# Varying a nanobody against a GIY-YIG nuclease family protein

The target, a GIY-YIG nuclease family protein from Bacillota: MKFYRYLYVGDTVRNPGRVKWKLKHHAGVQVYVITLAPSPDQLEIFHSAYLKQKFYRYHPPIVVGIAASHNEAVEIVIKMTQECLKTLGNCDLKEFLKRKANKR

The starting nanobody: EVQLVESGGGLVQAGGSLRLSCAASGFGFRIIYSGWYRQAPGKQRVVVASIFSNGYTYYPDSVKGRFTISRDNAKNTVYLQMNSLKPEDTAVYYCAKIVVTDDTAVMHWGQGTQVTVSS

The two are predicted to dock like this:
Amino acid sequence: MKFYRYLYVGDTVRNPGRVKWKLKHHAGVQVYVITLAPSPDQLEIFHSAYLKQKFYRYHPPIVVGIAASHNEAVEIVIKMTQECLKTLGNCDLKEFLKRKANKR
Amino acid sequence: EVQLVESGGGLVQAGGSLRLSCAASGFGFRIIYSGWYRQAPGKQRVVVASIFSNGYTYYPDSVKGRFTISRDNAKNTVYLQMNSLKPEDTAVYYCAKIVVTDDTAVMHWGQGTQVTVSS
Repeated sequence: MKFYRYLYVGDTVRNPGRVKWKLKHHAGVQVYVITLAPSPDQLEIFHSAYLKQKFYRYHPPIVVGIAASHNEAVEIVIKMTQECLKTLGNCDLKEFLKRKANKR
Repeated sequence: EVQLVESGGGLVQAGGSLRLSCAASGFGFRIIYSGWYRQAPGKQRVVVASIFSNGYTYYPDSVKGRFTISRDNAKNTVYLQMNSLKPEDTAVYYCAKIVVTDDTAVMHWGQGTQVTVSS
């Protein structure tokens, strides 16, 4: 799996470096991940336990956020959307994240 | 499945007012963002008002002070009050909402409602 260059991390996530390592190595960390979906208008929000499913072994997701709870993951989506709106004047989150990653 | 229905568009003279409504149908979802966008012929769709579930609002300078977004959470409905309308405000107005389920966050759009402001 890959992590977005400017990963969004929930305020209640302790030790985000260790969490990223555990996610990358399937070491059983319990968090919510926010990922890019195939659909242009969609993000996925799911518990890290779902990463054990075979689909994600063959189609590793791009993780754009990590949170300690579903509600905190929703707060991250709100934050992303507010930033996107200020920057692009729309809510095209995938384009916003793409442009942000390419900013030097 | 979430469906968005706009209403309240029409023809109005410059200086007049209109109130648009956008209702979301269905249950078992949480709306974290509602917004109004407009598209004039040959132009890109642009935001004119936004409201988030945490109460944050956004307006571009072109409509600030003239347009007000509000919501009725019991009805899953968002409103756009448009005052001091100008011919430049003529466009198709679209409602958009970001809807969260257990496993997705998805943007939904209404079909649009025409607003025409005559001089």

The site on the target combines a helical face from His70 to Leu85, a loop from Gly89 to Cys91, and a strand from Gln42 to Ile45, preceded by Asp41. The nanobody's CDR3 runs alongside the strand, while CDR1, CDR2 and framework residues meet the helical face and loop. Numbering is sequential along each chain and follows no antibody scheme.

All structures and effects on binding are computed, not measured. Each step makes one change to the template, the best nanobody so far.

## p.Thr101Asn

Thr101 in CDR3 forms a backbone hydrogen bond with target His70. Asparagine here is predicted to be harmless but no help, so the template stands. It only grazes His70, suggesting that this bond is dispensable.

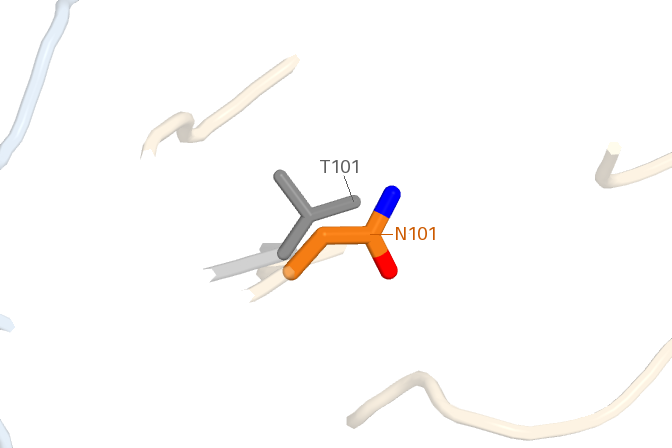
The p.Thr101Asn change, with the old side chain gray and the new one orange; target residues, blue in close-ups, are too distant to appear here. Here and below, any dashes link polar atoms that lie close in one sampled model; the text goes by what most predictions agree on, which may be fewer bonds.

## p.Thr101Val

Valine replaces the same threonine beside target His70, exchanging a hydroxyl for a methyl group. Predicted affinity is far lower, and the change is dropped. No reliable binding arrangement emerges. Since asparagine is tolerated and the similarly shaped valine is not, the position probably needs polarity.

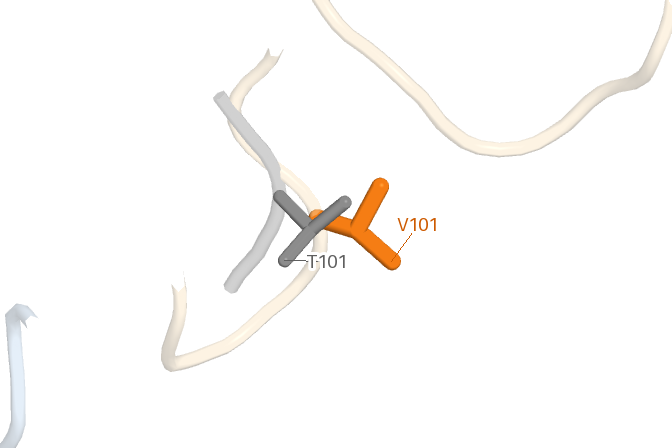
The p.Thr101Val change, with no target residue near enough to draw.

## p.Val100Leu

Val100 in CDR3 lightly contacts target His70 and Val74. The leucine variant is a poorer predicted binder, so valine stays. Leucine also brushes target Ile45, but binder Ile32 loses contact with target Ile78, and binder Asp102 loses its bond to His70. The longer side chain may nudge the loops out of place.

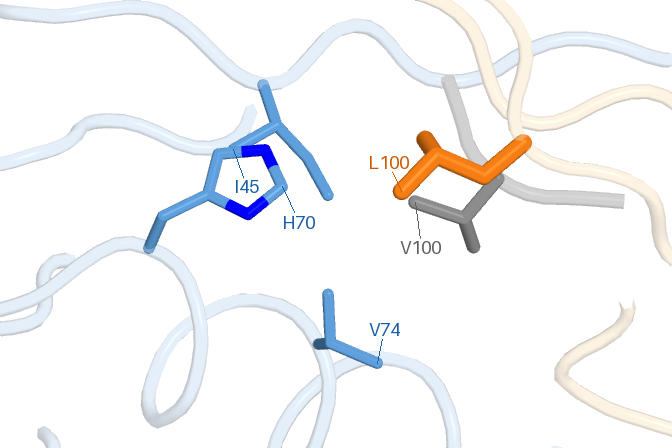
The p.Val100Leu change beside target Ile45, His70 and Val74.

## p.Val106Pro

Val106 in CDR3 rests against target Gln42. With proline, the modelled interface deteriorates sharply, and the template is unchanged. The nanobody cannot be placed with confidence. Proline restricts the backbone and lacks an amide hydrogen, so it probably disrupts the pairing of neighbouring residues with the target strand.

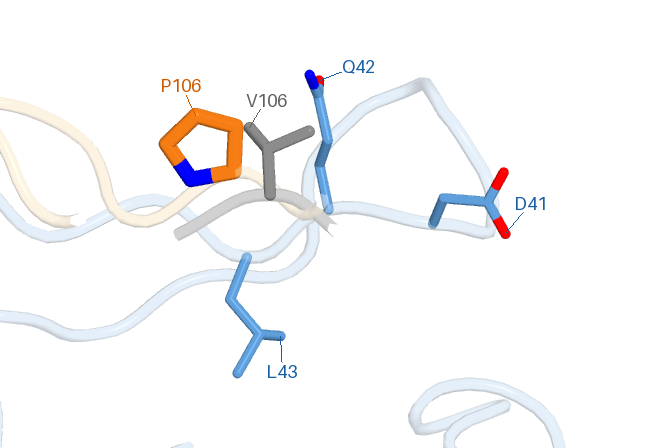
The p.Val106Pro change with target Asp41, Gln42 and Leu43.

## p.Tyr33Trp

Tyr33 in CDR1 lies against target Cys91. Tryptophan is expected to reduce affinity greatly and is set aside. There are no trustworthy contacts to inspect, but its double ring may be too large for the space.

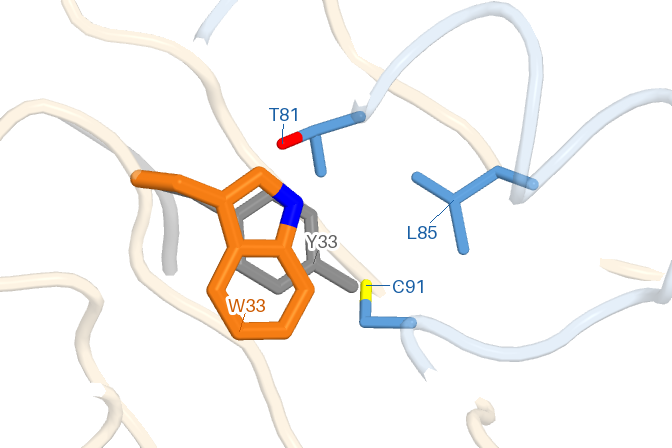
The p.Tyr33Trp change near target Thr81, Leu85 and Cys91.

## p.Ser53Asn

Ser53 in CDR2 just reaches target Ile78. Asparagine is predicted to be very harmful, so serine remains. The variant has no dependable bound structure; perhaps the larger amide crowds the helix or alters the shape of CDR2.

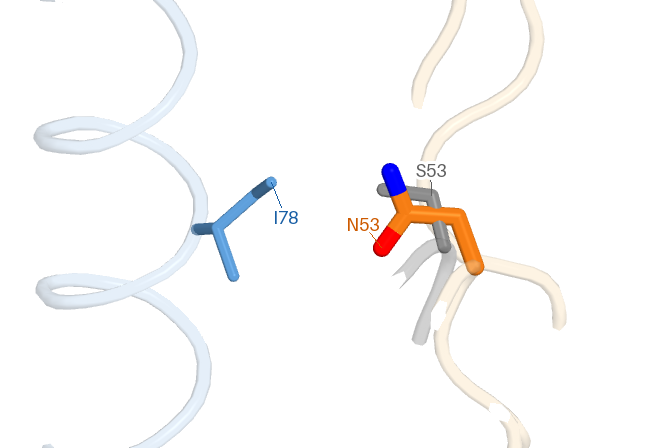
The p.Ser53Asn change beside target Ile78.

## p.Asp103Thr

Asp103 in CDR3 shares a backbone-to-backbone hydrogen bond with target Ile45. Threonine makes a better predicted binder, which becomes the template. The bond is unchanged, so contacts do not explain the gain. Removing a negative charge near the target's acidic Glu44 may help.

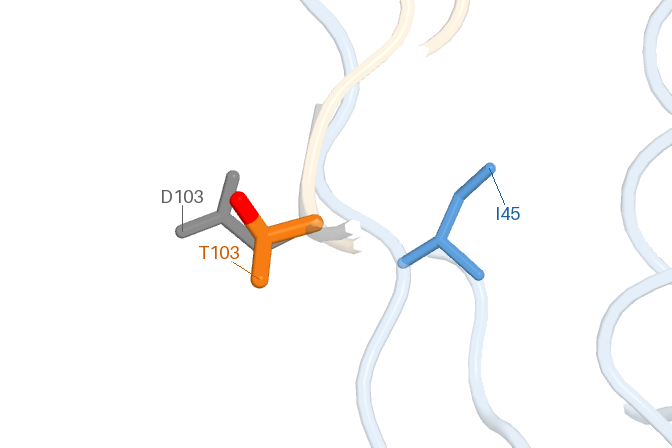
The p.Asp103Thr change beside target Ile45.

## p.Tyr56Glu

Tyr56 in CDR2 leans on target Gln82 and Lys86. With glutamate, predicted affinity is about the same, and tyrosine stays. Glutamate hydrogen-bonds to Gln82 and binder Ala105 gains contact with target Val77, while binder Arg30 loses its bond to target Asn71. These shifts may cancel out.

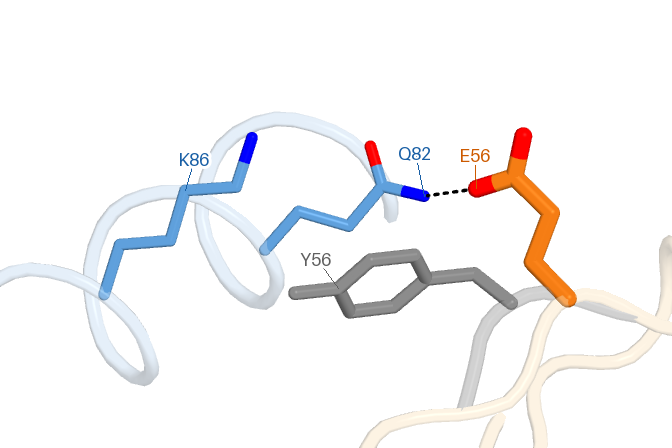
The p.Tyr56Glu change with target Gln82 and Lys86.

## p.Ile98Leu

Ile98 in CDR3 sits against target Thr81. Its isomer leucine is predicted to be neutral and is not adopted. Leucine only skims target Val77 and Thr81. Binder Ile32, Tyr33 and Val47 gain interactions with target Val74, Leu85 and Gly89 respectively, while binder Tyr58 leaves Leu85. The interface seems to resettle without net benefit.

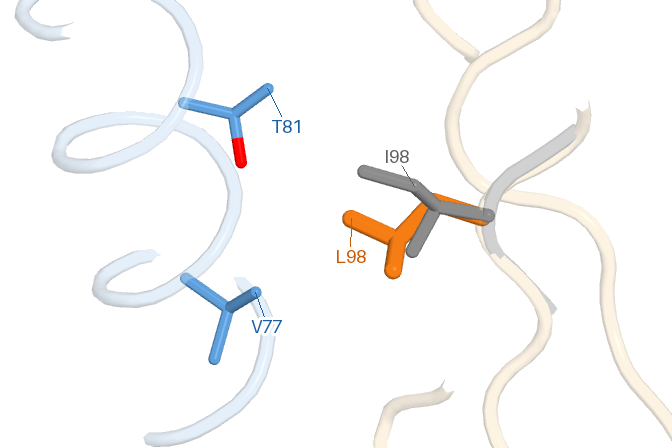
The p.Ile98Leu change near target Val77 and Thr81.

## p.Thr103Met

The template's Thr103 pairs with the backbone of target Ile45. Methionine leaves the modelled interface about as good, so threonine is retained. The pairing persists, methionine reaches target Phe46, and binder Phe52 meets target Ile78. That two dissimilar uncharged residues fare alike suggests that aspartate's charge is the drawback.

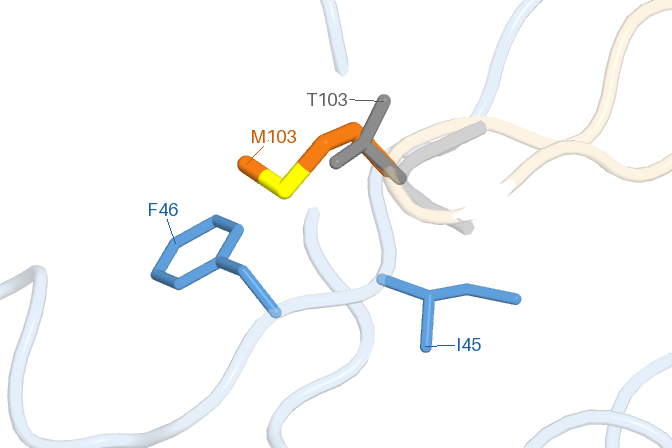
The p.Thr103Met change with target Ile45 and Phe46.

## p.Ile32Glu

Ile32 in CDR1 nestles against target Val77 and Ile78. Glutamate gives a far poorer predicted binder and is rejected. No convincing complex forms, plausibly because burying a carboxylate against hydrophobic side chains strips away its water without supplying a polar partner.

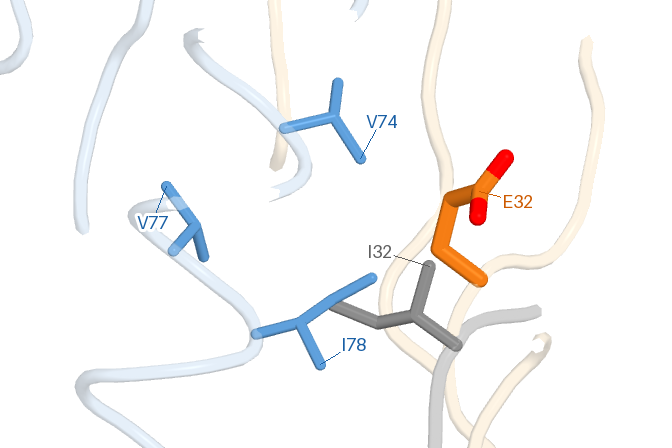
The p.Ile32Glu change near target Val74, Val77 and Ile78.

## p.Ser50Met

Ser50 in CDR2 makes glancing contact with target Leu85. Predicted affinity falls steeply with methionine, and the template keeps serine. The variant's placement is uncertain. Binder Val47, Phe52 and Tyr58 already surround Leu85, probably leaving no room for a long side chain.

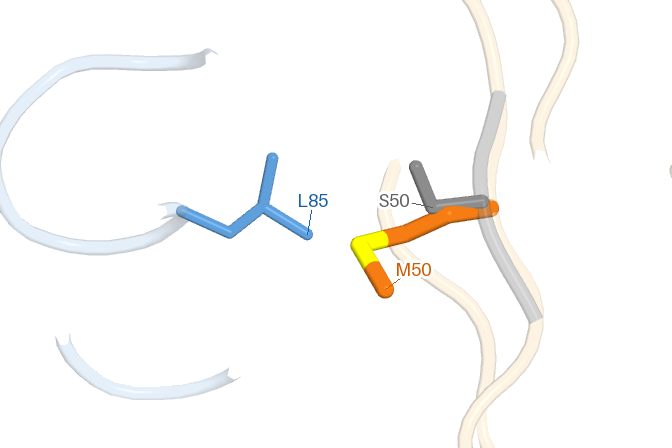
The p.Ser50Met variant laid onto the template's pose, beside target Leu85.

## p.Asp102Leu

Asp102 in CDR3 makes a backbone hydrogen bond with target His70. Leucine is expected neither to enhance nor to reduce affinity, so aspartate stays. The bond survives, suggesting that the side chain matters little here.

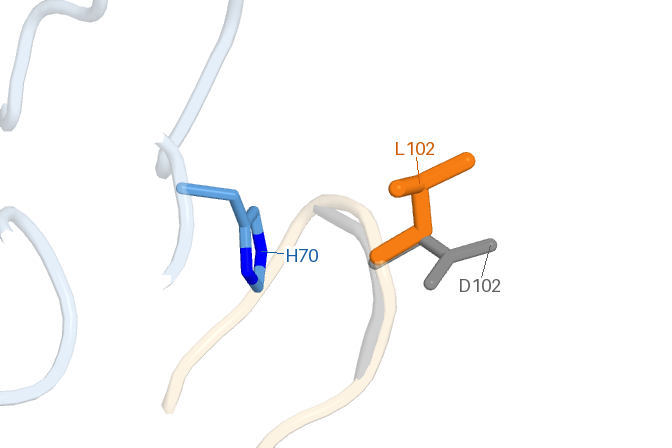
The p.Asp102Leu change beside target His70.

## p.Val106Ser

This step returns to Val106, which contacts target Gln42. With serine the modelled interface improves, and the change is carried forward. Serine still meets Gln42; binder Ala105 gains contact with target Val77, and binder Arg30 loses its bond to target Asn71. A small residue may let CDR3 settle closer while, unlike proline, preserving its backbone geometry.

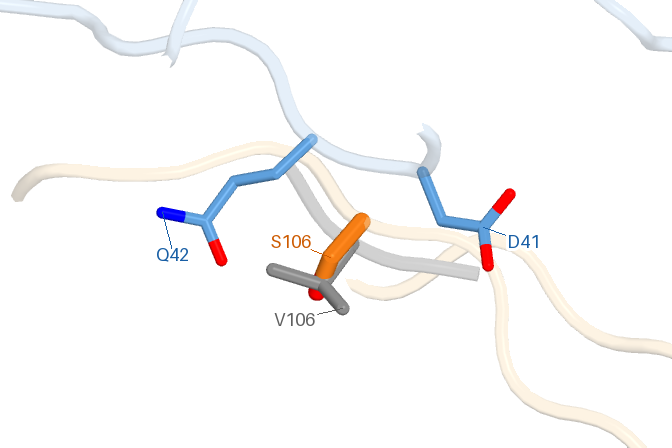
The p.Val106Ser change with target Asp41 and Gln42.

## p.Ile32Leu

Leucine replaces Ile32, which touches target Val77 and Ile78. The change is predicted to be harmful and is not kept. Both contacts remain, so they do not explain the loss. Leucine is less damaging than glutamate, suggesting that hydrophobicity matters most and that isoleucine's branching refines the fit.

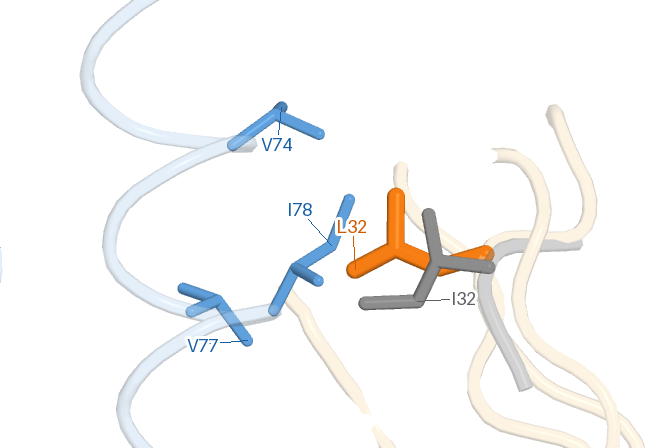
The p.Ile32Leu change near target Val74, Val77 and Ile78.

## p.Arg30Ser

Arg30 in CDR1 now only brushes target Asn71, Val74 and Glu75. Predicted affinity hardly moves with serine, and arginine remains. Serine makes no lasting contact with the target, so the position appears peripheral.

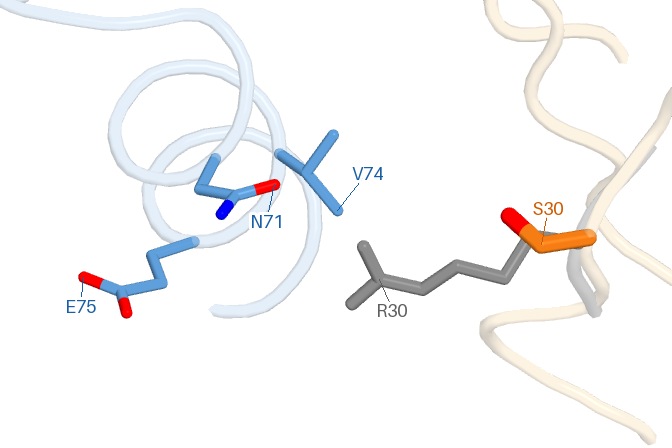
The p.Arg30Ser change with target Asn71, Val74 and Glu75.

## p.Ala105Met

Ala105 in CDR3 pairs with the backbone of target Leu43 and touches target Val77. Methionine is expected to reduce affinity, so alanine stays. It keeps both interactions and also presses against Leu43. The added bulk may strain the fit between the target's strand and helix.

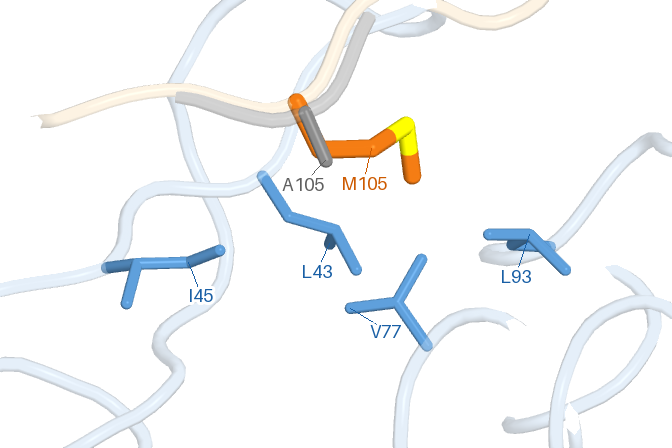
The p.Ala105Met change among target Leu43, Ile45, Val77 and Leu93.

## p.Met107Leu

Met107 in CDR3 pairs with the backbone of target Asp41 and rests on target Cys91. Leucine is predicted to be helpful and joins the template. Both interactions persist, while binder Tyr33, Tyr37 and Ile98 gain contacts with target Thr81, Cys91 and Leu93 respectively. The shorter, branched side chain may let its neighbours close in.

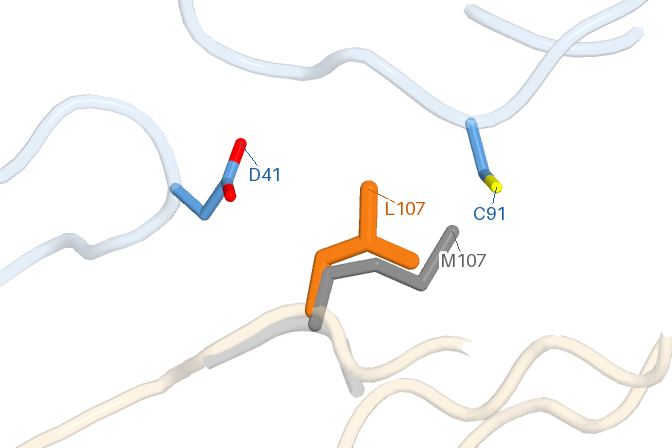
The p.Met107Leu change with target Asp41 and Cys91.

## The resulting design

The best design combines p.Asp103Thr, p.Val106Ser and p.Met107Leu. It is a far better predicted binder than the start, with a confidently modelled interface.

Its sequence: EVQLVESGGGLVQAGGSLRLSCAASGFGFRIIYSGWYRQAPGKQRVVVASIFSNGYTYYPDSVKGRFTISRDNAKNTVYLQMNSLKPEDTAVYYCAKIVVTDTTASLHWGQGTQVTVSS

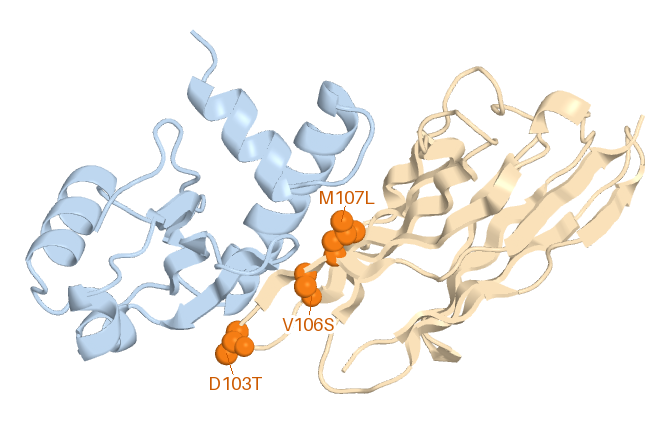
The final complex, with the target pale blue, the nanobody pale orange and the side chains that differ from the start as orange spheres.

## What this target wants

The predictions favor a CDR3 whose backbone at positions 103, 105 and 107 pairs with target Ile45, Leu43 and Asp41. Along this binder loop they prefer valine at 100, a polar residue at 101, an uncharged one at 103, small residues at 105 and 106, and leucine at 107.

They also favor hydrophobic and aromatic cover for the target's helical face and loop. Binder Ile32 lies on target Val77 and Ile78; binder Val47, Phe52 and Tyr58 surround target Leu85; and binder Tyr33, Tyr37 and Trp109 meet target Cys91. Of these binder positions, only 32 and 33 are tested here.

Binder positions 30, 56, 98 and 102 each tolerate the one alternative tried. The predictions argue against glutamate or leucine at 32, valine at 101, proline at 106, and extra bulk at 33, 50, 53, 100 or 105, even where the existing residue scarcely reaches the target.